The target is small, acid-soluble spore protein I from Bacilli incertae sedis, possibly a single domain of it: MENISIRKYITDSFKGDNESEIKQAIDDTIKEGLEEALPGLGVFMEIIWNNASDELKKELLEILKAHLN

The starting binder is an antibody Fv with these heavy and light chains: VH: EVQLVESGGDLVKPGGSLKLSCAASGFTFDYPYDSWVRQTPDKRLEWVATIRYDGSRIYYPDTVKGRFTISRDNAKNTLYLQMSSLKSEDTAMYYCTRSVFSYERIILDMEYWGQGTSVTVSS VL: NIMMTQSPSSLAVSAGEKVTMNCKSSQSIKKFLGGLGNVAWYQQKPGQSPKLLIYWAWARYSGVPDRFTGSGSGTDFTLTISSVQTEDLAVYYCHQLSSLSNQTFGGGTKLEIK

The site is mostly helical. Target I10, F14, L41 and F44 form a hydrophobic patch, D17, D28, E32 and E36 supply negative charge, and I4, I6 and Y9 lie toward the N-terminus. Residues are numbered sequentially along each chain, not by an antibody convention.

All structures and outcomes here are computed predictions, and none has been measured. Each mutant is built on, and compared with, the reference: the best design so far.

Light-chain L33, in CDR-L1, sits in the hydrophobic patch, touches target I26, T29 and G40, and hydrogen-bonds to T29 through its backbone. What does L33P do?

The modelled interface holds about level, and the reference stays. Proline keeps target T29, G40, L41 and F44 and adds A25, but loses I10, F14, I26 and the hydrogen bond. New contacts nearby, including a salt bridge from light-chain K30 to target D28, may compensate.

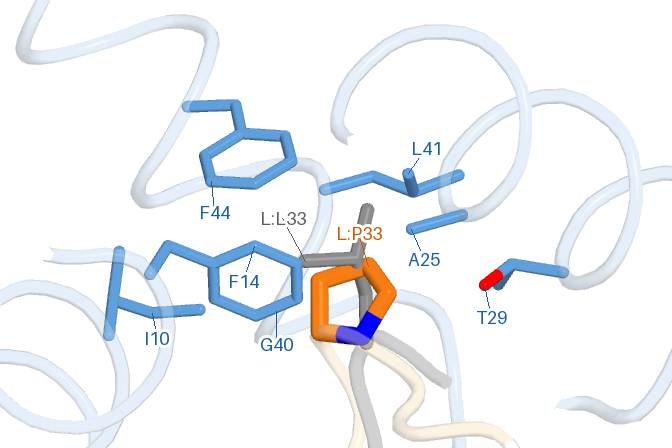
Light-chain L33P near target F14, T29, L41 and F44, with the old side chain gray, the new one orange and target residues blue. These views use one predicted model apiece and draw its polar contacts as dashes; the text counts only contacts that most of the models share.

Heavy-chain L108 rests against target E36, and light-chain W56 against target I4 and Y9. How does heavy-chain L108A fare together with light-chain W56F?

The result is a predicted loss, and the mutant cannot be placed reliably on the target. Both substitutions shrink a contacting side chain and may leave gaps, but their effects cannot be separated.

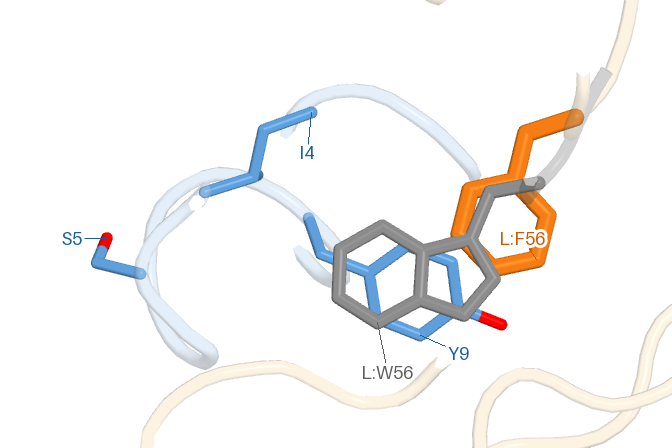
Light-chain W56F with target I4, S5 and Y9.

In the heavy chain, P32 touches target E36, R52 forms a salt bridge with it, and I106 meets target I6 and P39. What follows from P32Y/R52Y/I106F?

The modelled interface deteriorates, leaving no trustworthy binding geometry. Crowding by the aromatic rings or removal of the salt bridge could be responsible.

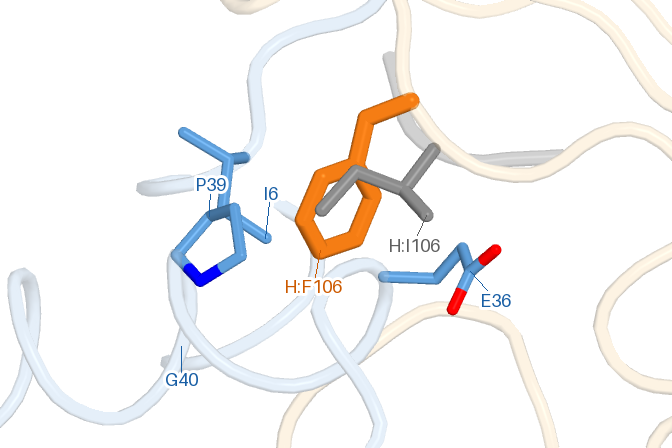
Heavy-chain I106F with target I6, E36, P39 and G40.

Light-chain L33 fills the hydrophobic patch, framework Y55 grazes target I4, and W56 lies against I4 and Y9. What happens with light-chain L33H/Y55M/W56I?

A loss is predicted, with the binder's position uncertain. Polar histidine may suit the patch poorly, and isoleucine lacks tryptophan's broad face, but neither can be singled out.

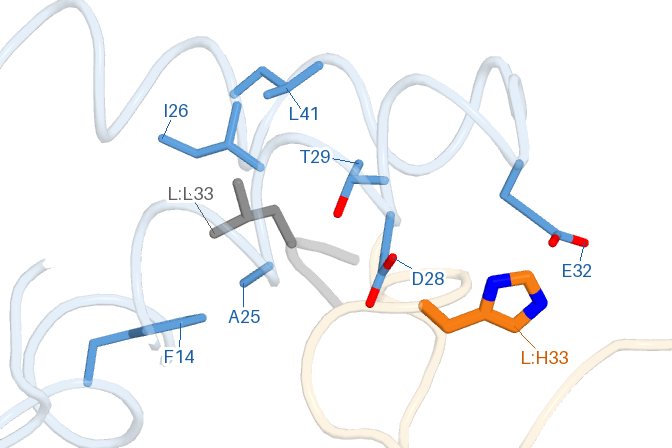
Light-chain L33H, laid onto the earlier design's pose, near target F14, I26, T29 and L41.

Heavy-chain R52, in CDR-H2, pairs with target E36. What is the effect of R52Y alone?

Again the modelled interface deteriorates, and no dependable pose emerges. Tyrosine cannot offer the carboxylate a positive charge, which suggests that the salt bridge matters.

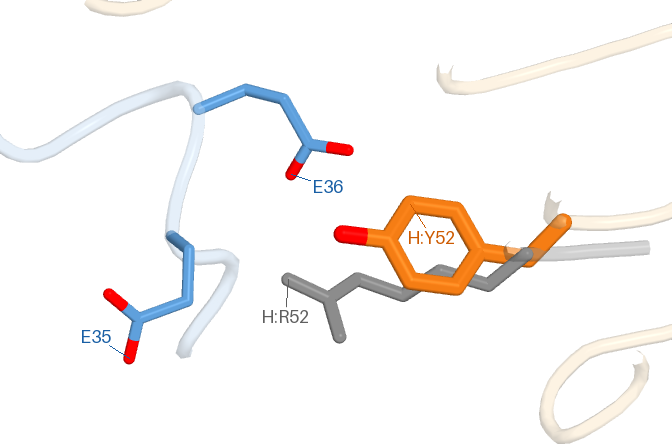
Heavy-chain R52Y with target E35 and E36.

Heavy-chain Y33, in CDR-H1, lies against target E36 and hydrogen-bonds to it. Where does Y33I lead?

It leads to a predicted loss and an unresolved placement. Isoleucine has neither the hydroxyl nor the ring, so E36 probably loses both a polar partner and a supporting surface.

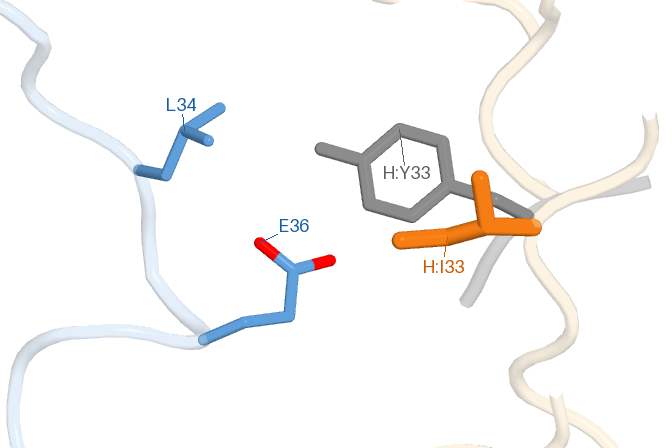
Heavy-chain Y33I with target L34 and E36.

Heavy-chain R105 brushes target N3 and I4, while light-chain K30 grazes target D28 and F32 leans on it. What comes of heavy-chain R105T with light-chain K30R/F32K?

The modelled interface improves, and this mutant becomes the reference. Heavy-chain T105 settles against target N3. Light-chain R30 touches target Q24 and forms a salt bridge with D28, while K32 keeps the D28 contact and pairs with E32. Light-chain L36 loses its contact with E32. Charge matching along this acidic helix is a plausible reason, though no substitution earns the credit alone.

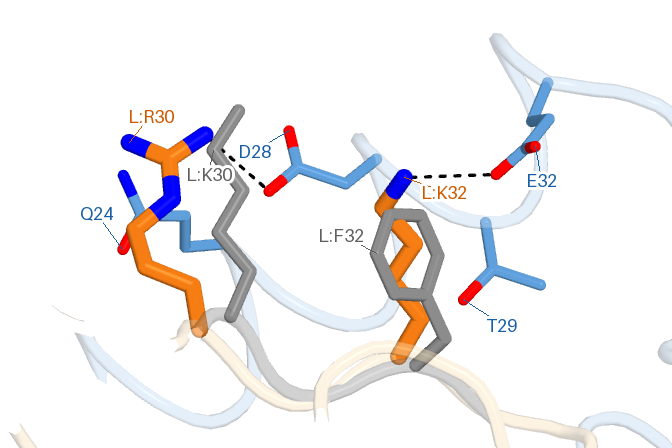
Light-chain K30R/F32K with target Q24, D28, T29 and E32.

Light-chain G35 skims target Y9, and light-chain Y61 skims target N3. How does G35S/Y61A compare?

This is a predicted loss. S35 still only skims Y9, and A61 touches target M1. Heavy-chain I106 gains contact with target E36 as heavy-chain F101 loses it. These small shifts do not clearly explain the result.

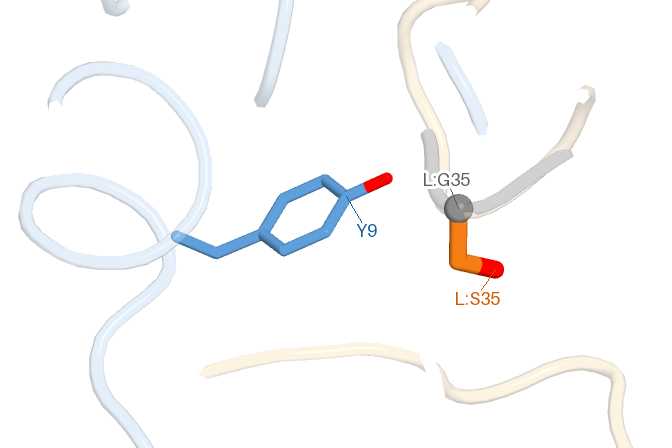
Light-chain G35S with target Y9.

Light-chain G34 makes only glancing contact with target Y9, E36 and A37. What does G34E bring?

It brings a predicted gain and is carried into the reference. The glutamate lies against target E36 and A37. Elsewhere in the light chain, K32 reaches target T29, L36 regains E32, and W58 hydrogen-bonds to S13. Charge would argue against an acid beside E36, so the benefit probably comes from filling space or settling the loop.

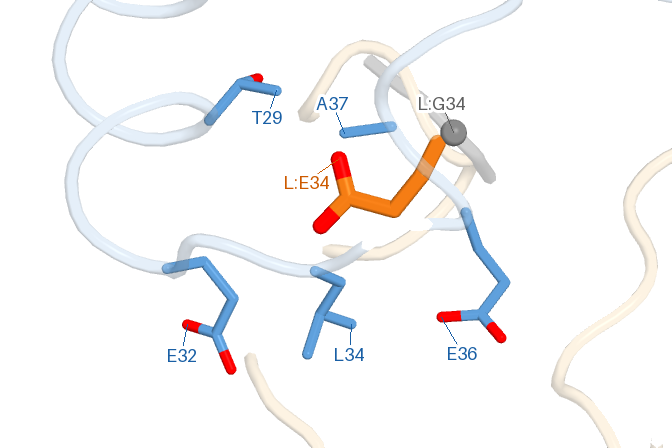
Light-chain G34E with target T29, E32, L34, E36 and A37.

Heavy-chain R52 pairs with target E36. Light-chain K31 pairs with target D17, hydrogen-bonds to the S13 backbone, and touches S13 and F14. What about heavy-chain R52K with light-chain K31S?

The modelled interface deteriorates sharply, and the pose becomes unreliable. Lysine retains arginine's charge with a different geometry, whereas serine gives up both charge and reach. Either could contribute.

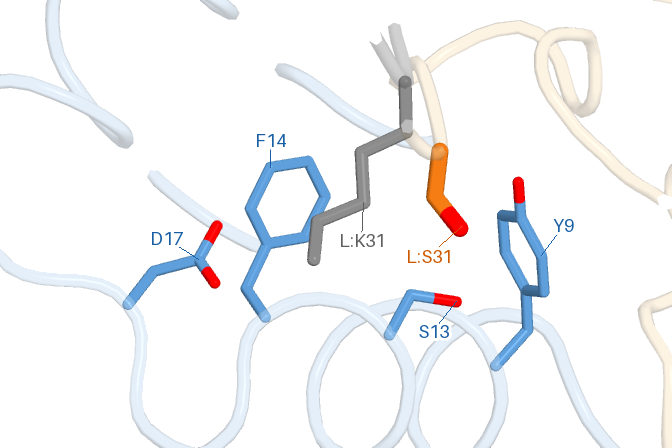
Light-chain K31S with target Y9, S13, F14 and D17.

What if light-chain K31, with its links to target S13, F14 and D17, is changed alone, by K31A?

The predicted loss is large, with no well-defined complex. This lysine probably serves as an anchor that short, neutral side chains cannot replace. Its removal might also account for the previous result, leaving R52K unjudged.

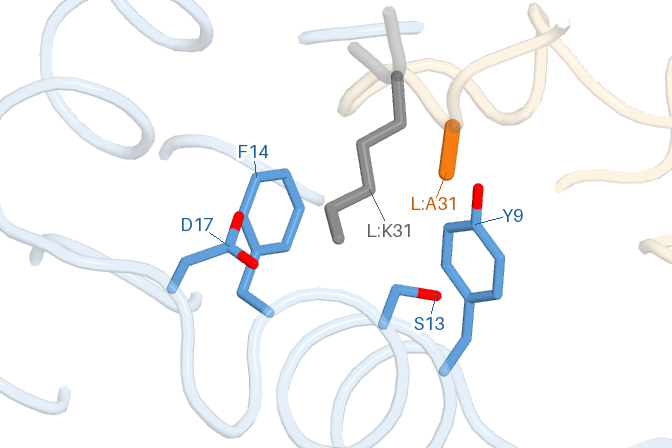
Light-chain K31A with target Y9, S13, F14 and D17.

Light-chain S62, in CDR-L2, touches target M1. How does S62Y fare?

The modelled interface is essentially unchanged, so the reference stands. Tyrosine also touches M1, and its extra bulk apparently finds nothing more to grip.

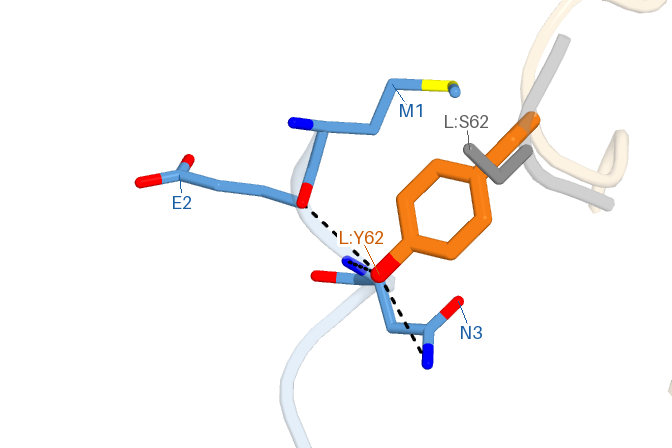
Light-chain S62Y with target M1, E2 and N3.

In the reference, heavy-chain T105 touches target N3 and hydrogen-bonds to the I4 backbone, and heavy-chain D109 has no consistent target contact. Light-chain E34 meets target E36 and A37. What results from heavy-chain T105R/D109S with light-chain E34G?

A large loss is predicted. R105 keeps N3 but lacks the hydrogen bond, S109 finds no steady partner, and G34 merely brushes E36 and A37. The backbone hydrogen bond from heavy-chain E104 to target I6 disappears, as do the contacts of light-chain K32 with T29 and L36 with E32. Undoing earlier substitutions likely loosens both loops, although D109S could also contribute.

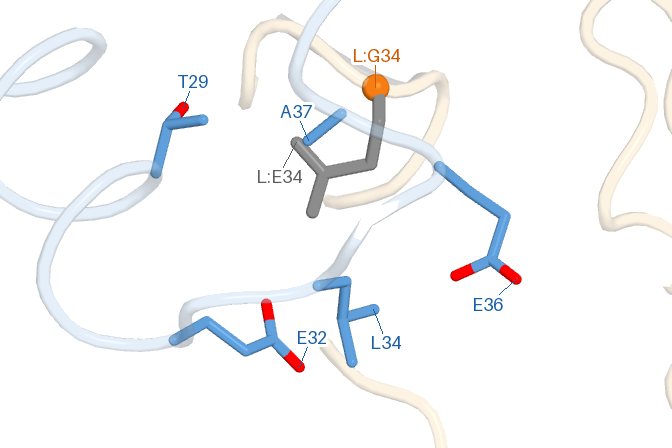
Light-chain E34G with target T29, E32, L34, E36 and A37.

Light-chain Y55 grazes target N3 and I4, and light-chain S62 touches M1. What does Y55M/S62Y do?

The modelled interface improves, making this the new reference. M55, Y62 and heavy-chain I107 all gather against target I4. Light-chain W58 trades I4 for K8, and heavy-chain T105 releases N3. Because S62Y alone was neutral, the gain points to Y55M or the combination, perhaps because flexible methionine lets I4 nestle in. The earlier loss involving Y55M may therefore have come from its companion substitutions.

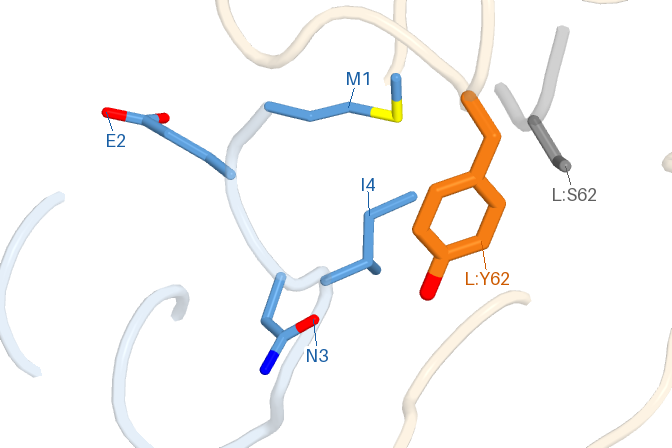
Light-chain S62Y with target M1, E2, N3 and I4.

Light-chain L33 still contacts target I10, F14, T29, G40, L41 and F44. What is the outcome of L33Y?

The modelled interface deteriorates severely, and no credible pose remains. With proline tolerated earlier and histidine part of a loss, the patch seems to prefer compact nonpolar side chains to polar aromatic ones.

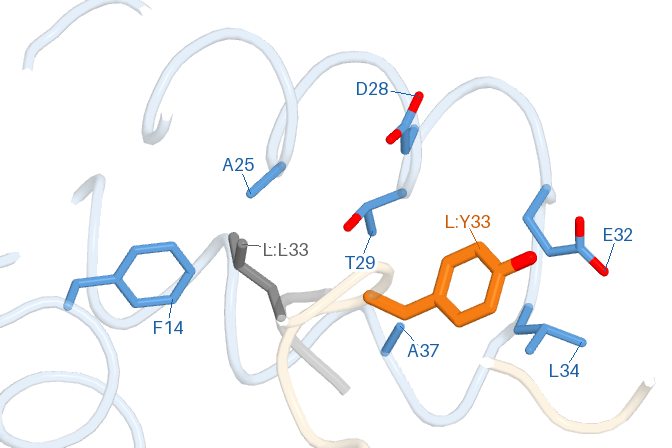
Light-chain L33Y near target F14, A25, T29 and A37.

The best design overall carries heavy-chain R105T and light-chain K30R/F32K/G34E/Y55M/S62Y. It shows a large predicted gain over the start and a confidently modelled interface.

Its sequences are: VH: EVQLVESGGDLVKPGGSLKLSCAASGFTFDYPYDSWVRQTPDKRLEWVATIRYDGSRIYYPDTVKGRFTISRDNAKNTLYLQMSSLKSEDTAMYYCTRSVFSYETIILDMEYWGQGTSVTVSS VL: NIMMTQSPSSLAVSAGEKVTMNCKSSQSIRKKLEGLGNVAWYQQKPGQSPKLLIMWAWARYYGVPDRFTGSGSGTDFTLTISSVQTEDLAVYYCHQLSSLSNQTFGGGTKLEIK

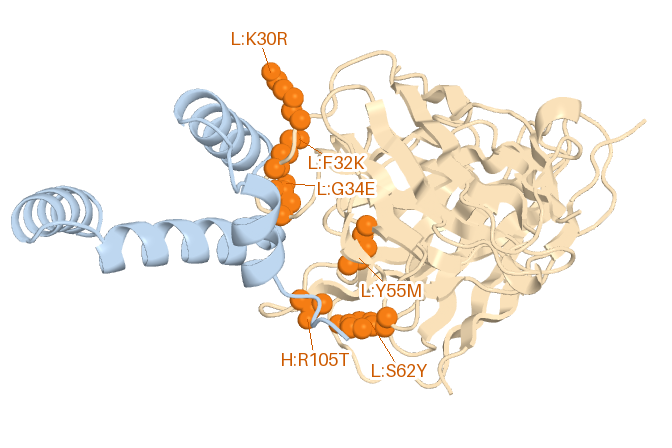
The final complex, with the target pale blue, the binder pale orange and side chains that differ from the start as orange spheres.

Against this target, the predictions favor a compact hydrophobic residue at light-chain 33, set among target I10, F14, L41 and F44, with positive charges around it. Light-chain K31 serves target D17, and the R30 and K32 introduced together serve D28 and E32. Target E36 is best met by heavy-chain R52 and Y33, with light-chain E34 preferred to glycine nearby. Around target I4, the predictions favor light-chain M55 and Y62 beside W56, with heavy-chain T105 and E104 bonding to the target backbone. They argue against tyrosine in the hydrophobic patch, a short neutral residue at light-chain 31, and depriving target E36 of its charged or hydrogen-bonding partner.